# Nanobody design against a ChrR-like cupin domain

The target is a ChrR-like cupin domain-containing protein from Bacteroidales.

Target sequence: MADYIDLFDDSNWQMAPEYTSQARKKVLHDEGGLKIILLKLHAGFNLAPHSHLMSEQHVILKGEYEGEGQVFPEGSYRSFKAHQKHGPFKSKDGALILVIWGT

Starting nanobody, numbered sequentially along the chain: QVQLQESGGGLVQAGGSLRLSCAASGSTISDYIAGWYRQAPGKEREFVATILPDGSTNYADSVKGRFTISRDNAKNTVYLQMNSLKPEDTAVYYCAVVRLRDRYGPNAHAYWGQGTQVTVSS

Computed backbone of the complex, before any changes:
């Protein structure tokens, strides 16, 4: 299973119960303390502010989301330090984002 | 490790009711997000309902007003009360749980049950 995945292939999504009904995911990498998922936010996505122990990065591949009251369009890169509070996140029309956790 | 077993499925006429149970073993699930999902043959699995540890709930539009999710932490069990059933509710129903504290980070992991068949005849 070569190291190629078409990030825009809209098939074979997993349910993501951790986001309740609001998203679907694909796990792209989960080894060595590095985890990368592709996250499809459904229209009306709304996630309350939170923080966690690992750093987190977002790359917005399609659509946009509002984070902390600011809109981040397609092509945005965001980085959150470990323990940094972030959110709320909202996406009126949905978005496709790459989420990276590490160190 | 959490193991989940659904029960309460069966055949029912349209307009009828069923109550599904999801019994958890291996760990207490009181601090888990719990949910019900369903899958009809040839279709993708879809969200039905969730309940958080604080009791807040969310439902798919197609089931709002007809289905009620609840939990009994003393029995380590999650329920789905299904009223006013329609033929389109026919599916295998799965429960799933995710630890609340892990939901927004890399350690989120869903434990799934094996499913219970619900068939609603017209």
């Amino acid at each position: 299973m070569a190291d190629y995945i078409d990030l825009f292939d809209d098939s074979n999504w997993q349910m993501a119960p951790e986001y309740t009904s609001q998203a679907r995911k694909k796990v792209l990498h989960d080894e060595g303390g590095l985890k990368i998922i592709l996250l499809k936010l459904h229209a009306g996505f709304n996630l309350a502010p939170h923080s966690h122990l690992m750093s987190e990065q977002h790359v917005i591949l399609k659509g946009e989301y509002e984070g902390e009251g600011q809109v981040f369009p397609e092509g945005s890169y965001r980085s959150f330090k470990a323990h940094q509070k972030h959110g709320p996140f909202k996406s009126k029309d949905g978005a496709l984002i790459l989420v990276i956790w590490g160190t | 490790q959490v193991q989940l077993q659904e029960s309460g499925g069966g055949l029912v006429q349209a307009g009828g009711s069923l109550r599904l149970s999801c019994a958890a073993s291996g760990s207490t699930i009181s601090d888990y997000i719990a949910g019900w999902y369903r899958q009809a043959p040839g279709k993708e699995r879809e969200f039905v309902a969730t309940i958080l540890p604080d009791g807040s709930t969310n439902y798919a539009d197609s089931v709002k007003g007809r289905f009620t999710i609840s939990r009994d932490n003393a029995k380590n069990t999650v329920y789905l009360q299904m009223n006013s059933l329609k033929p389109e509710d026919t599916a295998v129903y799965y429960c799933a749980v995710v630890r609340l504290r892990d939901r927004y980070g890399p350690n989120a992991h869903a434990y799934w049950g094996q499913g219970t068949q619900v068939t609603v005849s017209s």

All structures here were modeled, so every effect on binding is a prediction rather than a measurement.

1. The first design introduced T50V/Y104M into the nanobody. T50, in CDR2, had rested against target T20, and Y104, in CDR3, against target L47 and H50. The design ranked better than the start and became the best design so far. V50 kept the T20 contact. M104 retained L47 and H50, reached target E18 and Y19, and hydrogen-bonded through its backbone to target W101. Flexible methionine may settle here more easily than tyrosine, while valine may suit the methyl group of T20, but their contributions could not be separated.

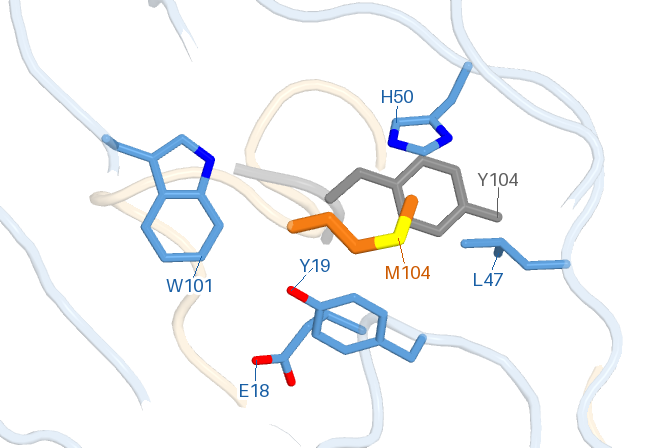
Y104M is shown with the old side chain in gray, the new one in orange, and target E18, Y19, L47, H50 and W101 in blue. Dashes in these pictures mark polar contacts in a single prediction; the text follows the consensus of the predictions, so the two can differ.

2. R103H/A110L altered two CDR3 residues, of which R103 had touched target E18 and A110 target P17. Predicted binding was greatly reduced, and the nanobody could not be placed reliably. Histidine lacks the reach and dependable positive charge of arginine, and leucine may have been too large beside P17. Design 1 remained the best so far.

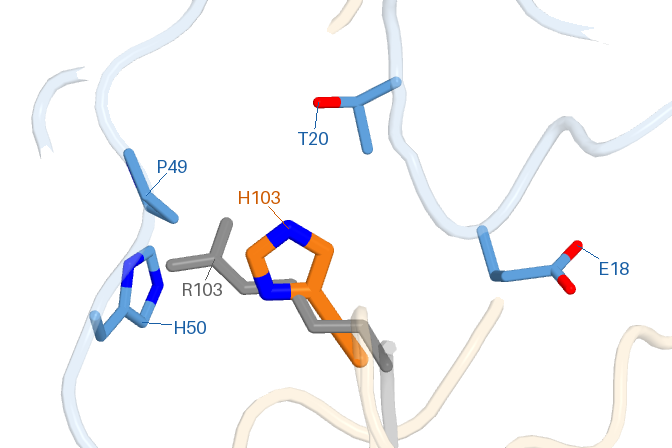
R103H is shown with target E18, T20, P49 and H50.

3. M104F/P106G changed neighboring parts of CDR3. M104 held the contacts gained in design 1, while P106 lay against target K35, M54 and W101 and made a backbone hydrogen bond to K35. This design ranked far worse, with no dependable model of the complex. Because the similar tyrosine had fitted at 104, suspicion fell more on glycine, which removes both the contact surface and the rigidity of proline.

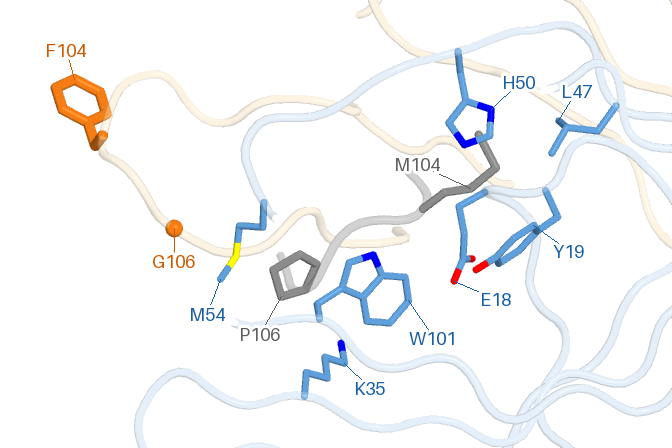
M104F/P106G is laid onto the earlier design's pose, with target E18, Y19, K35, L47, H50, M54 and W101.

4. In N58Q/A108Y, the CDR2 residue N58 had hydrogen-bonded to the backbone of target T20, and the CDR3 residue A108 had touched target E18. The pair ranked far below design 1 and left the binding orientation uncertain. The extra methylene of glutamine could have moved the amide out of bonding position, or tyrosine could have crowded E18.

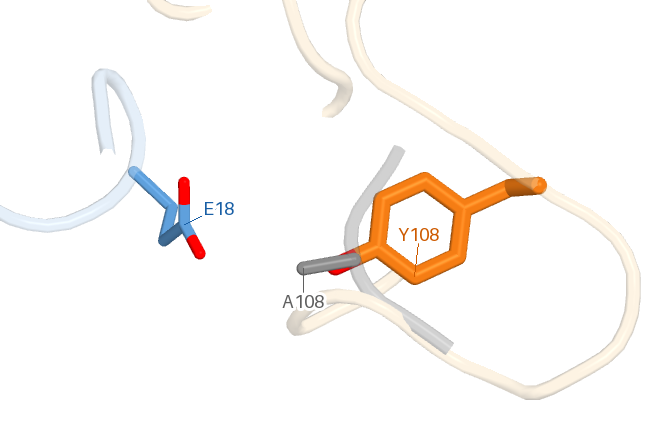
A108Y is laid onto the earlier design's pose beside target E18.

5. V98F/G105D replaced a CDR3 valine that sat against target P17 and E18 and a glycine that only grazed target W101. A large reduction in predicted binding followed, and no trustworthy complex emerged. Phenylalanine may have overfilled the space at P17. Aspartate may also have hindered the loop, since glycine permits backbone angles that other residues adopt poorly.

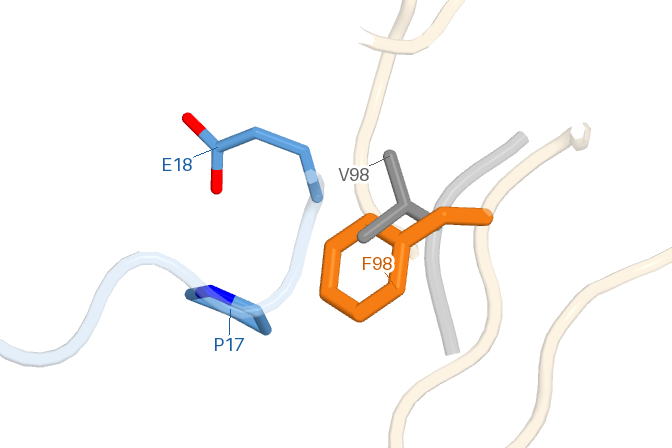
V98F is shown with target P17 and E18.

6. A96V/A110D changed two CDR3 alanines near target P17, with A96 making only marginal contact and A110 resting against it. The design ranked much worse than the best so far, and its placement was unreliable. A proline ring offers a carboxylate no hydrogen-bond donor, so aspartate was plausibly a poor partner. Branched valine might also have lacked room.

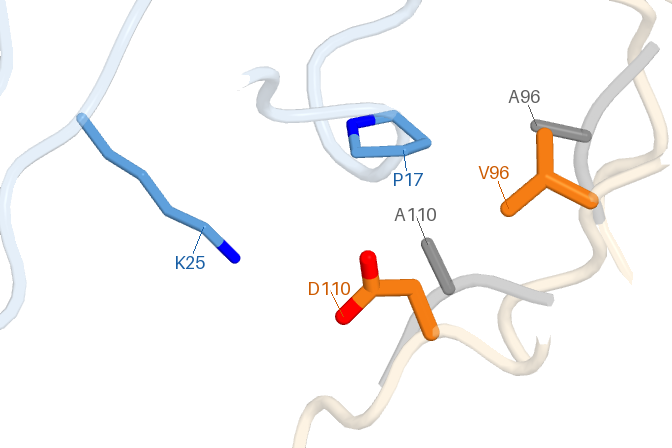
A96V/A110D is shown with target P17 and K25.

7. V50H/P106E substituted the nanobody's valine against target T20 and its proline against target K35, M54 and W101. Predicted binding was sharply reduced, with no well-defined docking. Although glutamate could in principle pair with K35, it would replace a compact nonpolar ring with a flexible, charged chain. Histidine was also larger than either residue accommodated at position 50.

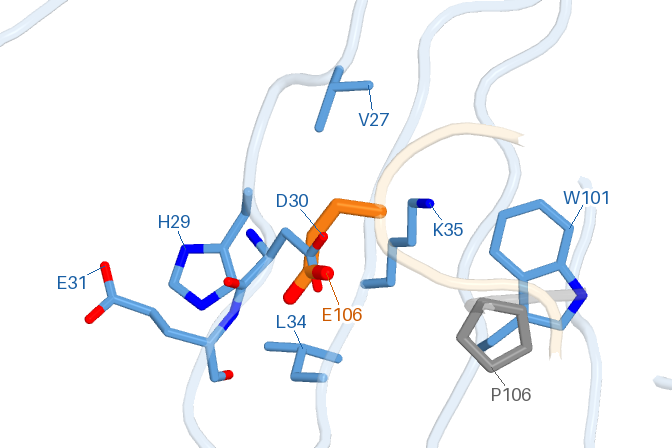
P106E is laid onto the earlier design's pose, with target V27, H29, D30, E31, L34, K35 and W101.

8. G105P/A108F replaced the CDR3 glycine at the edge of target W101 and the alanine against target E18. It ranked far worse, and the models did not establish how it would bind. Proline would restrict a flexible point directly before the nanobody's P106. An aromatic ring at 108 had also appeared in design 4, suggesting limited room there, although neither design isolated that change.

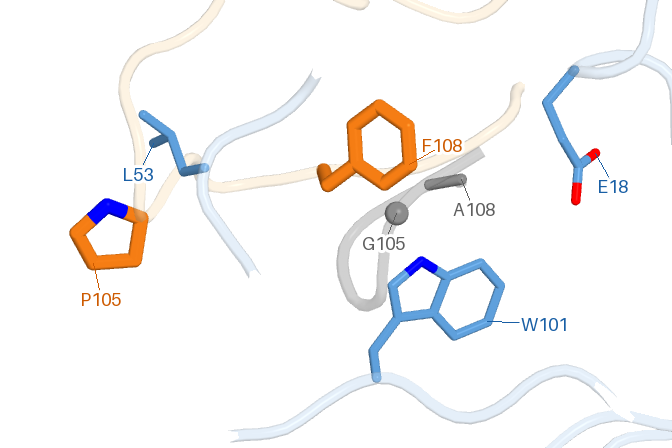
G105P/A108F is laid onto the earlier design's pose, with target E18, L53 and W101.

9. P106V/A110R changed the nanobody's contact with target K35, M54 and W101 and its contact with target P17. Predicted binding was much reduced, and no reliable arrangement was found. Valine preserves nonpolar character but not the ring that constrains the backbone, so loop shape may have mattered at 106. Long, charged arginine may equally have been ill suited to P17.

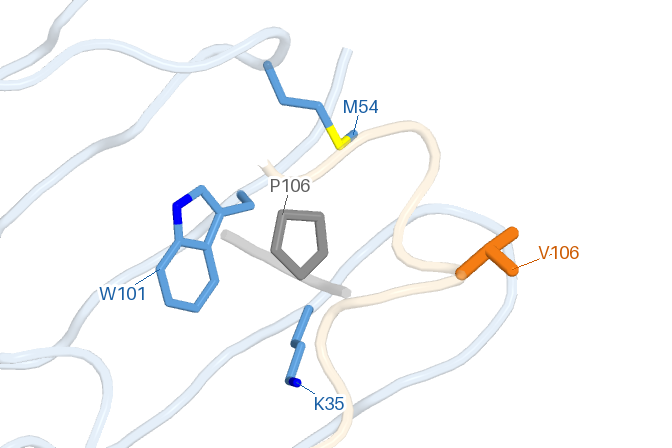
P106V is laid onto the earlier design's pose, with target K35, M54 and W101.

10. A96D/G105Q put polar side chains at two CDR3 positions that had only brushed the target, at P17 and W101 respectively. The result ranked far below design 1, with an uncertain binding mode. Such light contacts did not explain the loss. Aspartate may have been unfavorable at the base of the loop, or glutamine may have disturbed a turn that relied on glycine.

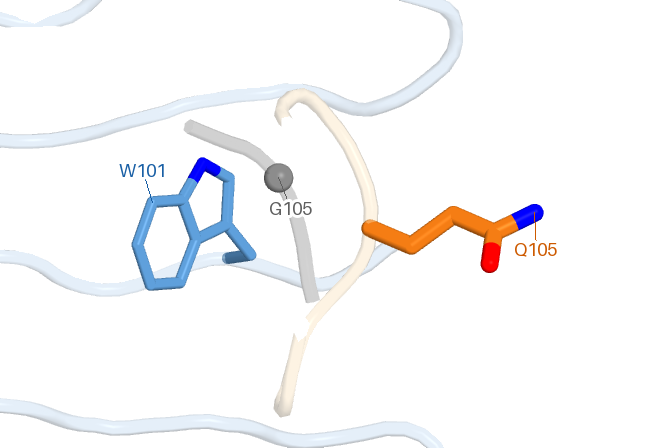
G105Q is laid onto the earlier design's pose beside target W101.

11. L52F/R103Q replaced a CDR2 leucine that lay against target T20 and the CDR3 arginine against target E18. This design ranked much worse and could not be positioned with confidence. The rigid phenylalanine ring may have fitted poorly beside T20. Glutamine also removed a positive charge near E18, but the pair could not show whether that mattered.

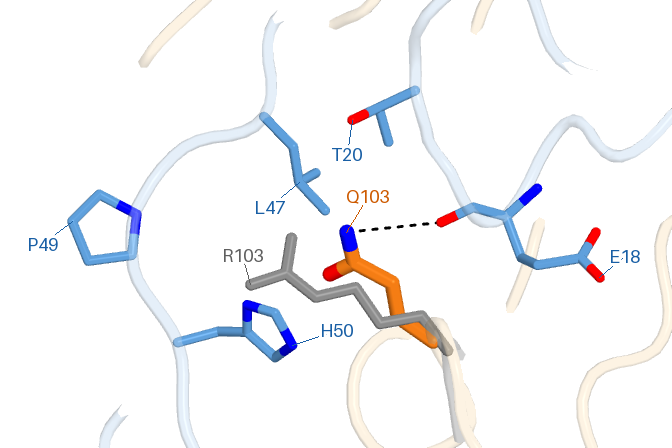
R103Q is shown with target E18, T20, L47, P49 and H50.

12. L52F/M104T combined the same substitution beside target T20 with a change to the methionine that touched target E18, Y19, L47 and H50. Predicted binding was again greatly reduced, without a credible complex. L52F was common to this design and the previous one, making it the simplest explanation, though threonine, which branches close to the backbone, could also have fitted poorly.

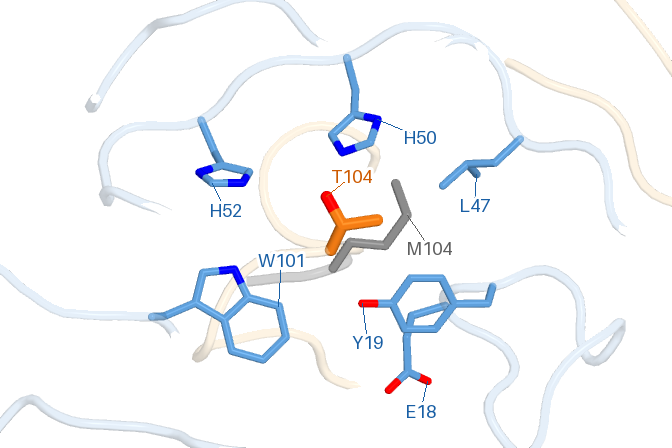
M104T is shown with target E18, Y19, L47, H50, H52 and W101.

13. A96P/V98A altered the start of CDR3, where A96 lay at the fringe of target P17 and V98 touched both P17 and E18. The design ranked far worse, and its docking was unresolved. Proline removes a backbone hydrogen-bond donor and could have distorted the strand leading into the loop, while alanine would cover less of the target than valine. Design 1 was still the best so far.

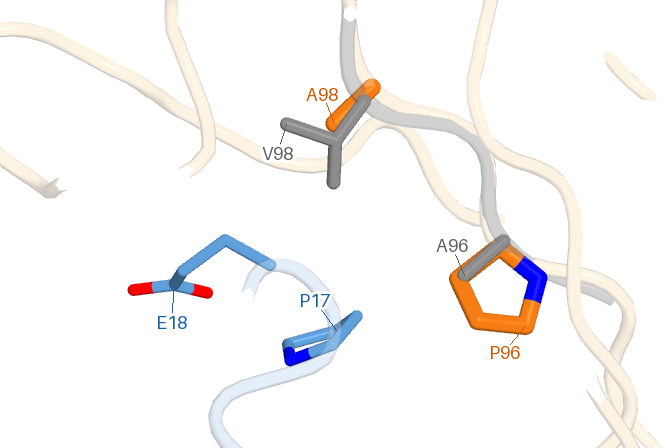
A96P/V98A is laid onto the earlier design's pose, with target P17 and E18.

14. R103E/M104A reversed the charge of the CDR3 residue against target E18 and shortened its neighbor, which had touched target E18, Y19, L47 and H50 and bonded through its backbone to W101. Predicted binding was improved, and both substitutions were carried forward. E103 now lay against target T20 and L47. A104 kept Y19, L47 and H50, and its backbone exchanged the W101 bond for hydrogen bonds to the backbone of target E18 and to target H52. The smaller side chain may have let the main chain approach more closely, although the gain belonged to the pair. A positive charge at 103 was evidently not required.

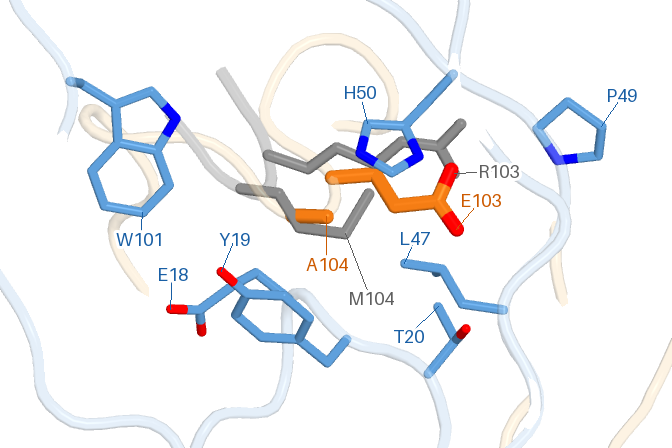
R103E/M104A is shown with target E18, Y19, T20, L47, P49, H50 and W101.

15. A104Y/A110Y changed the nanobody alanine nestled against target Y19, L47 and H50 and the one against target P17. It ranked far worse than design 14, with no reliable placement. Tyrosine had been accommodated at 104 in the starting design, so the bulk at 110 was the likelier cause. However, the loop containing E103 may no longer have had room for a ring at 104.

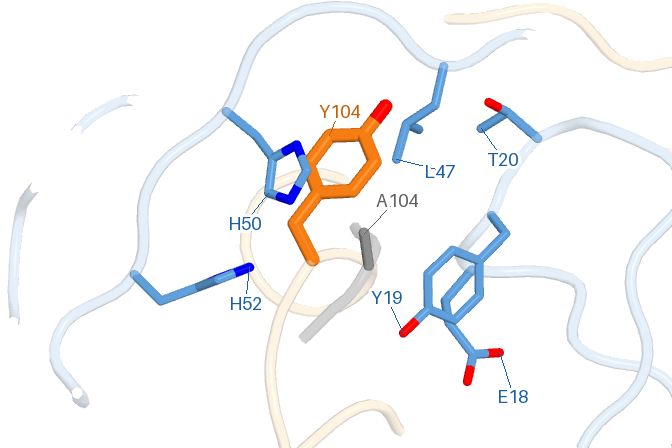
A104Y is laid onto the earlier design's pose, with target E18, Y19, T20, L47, H50 and H52.

16. E103Q/A110P neutralized the CDR3 glutamate against target T20 and L47 and replaced the alanine against target P17. The design ranked better than design 14 and became the best so far. Q103 and P110 kept the same partners, while the framework residue F47 lost a backbone hydrogen bond to target Q22, so the contacts alone did not explain the gain. A neutral amide may be easier to place against L47, and compact proline may have steadied the loop. The tolerance of Q103 here also pointed toward L52F as the problem in design 11.

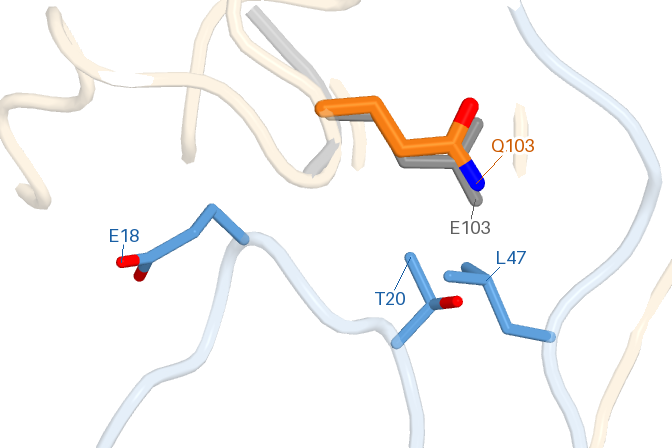
E103Q is shown with target E18, T20 and L47.

Design 16 was the best overall. It carried T50V/R103Q/Y104A/A110P relative to the start, ranked far better than that design, and had a confidently predicted interface.

Final sequence: QVQLQESGGGLVQAGGSLRLSCAASGSTISDYIAGWYRQAPGKEREFVAVILPDGSTNYADSVKGRFTISRDNAKNTVYLQMNSLKPEDTAVYYCAVVRLRDQAGPNAHPYWGQGTQVTVSS

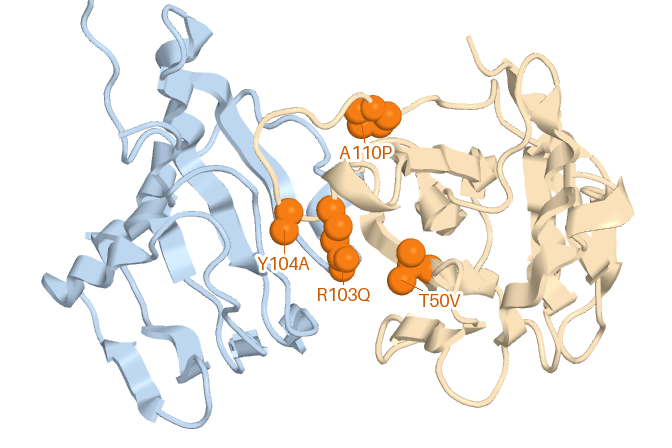
The final complex is shown with the target in pale blue, the nanobody in pale orange, and side chains that differ from the start as orange spheres.

The predictions favor a binder that closely covers the target segment from M15 to Q22. In the final model, nanobody Y37, R45 and W112 met target M15, while Y37, V98, P110 and W112 surrounded target P17 with largely nonpolar surfaces. Nanobody I33, F47 and V50 gathered around target T20, with the short amide of N58 hydrogen-bonding to the T20 backbone and to S21. At target R24, nanobody E44 supplied a salt bridge and R45 a backbone hydrogen bond.

In CDR3, the predictions favor a neutral glutamine at 103 against target T20 and L47, and a small residue at 104 against target Y19, L47 and H50, with its backbone free to bond to E18 and H52. They also favor keeping glycine at 105, proline at 106 against target K35 and W101, and alanine at 108 against target E18, with proline or alanine at 110.

The changes to avoid, by these predictions, are aromatic rings at nanobody positions 52, 98 and 108, long or charged side chains at 110, and replacement of A96, V98, G105 or P106. Because every substitution was tested in a pair, these preferences are inferences from recurring patterns rather than effects of single residues.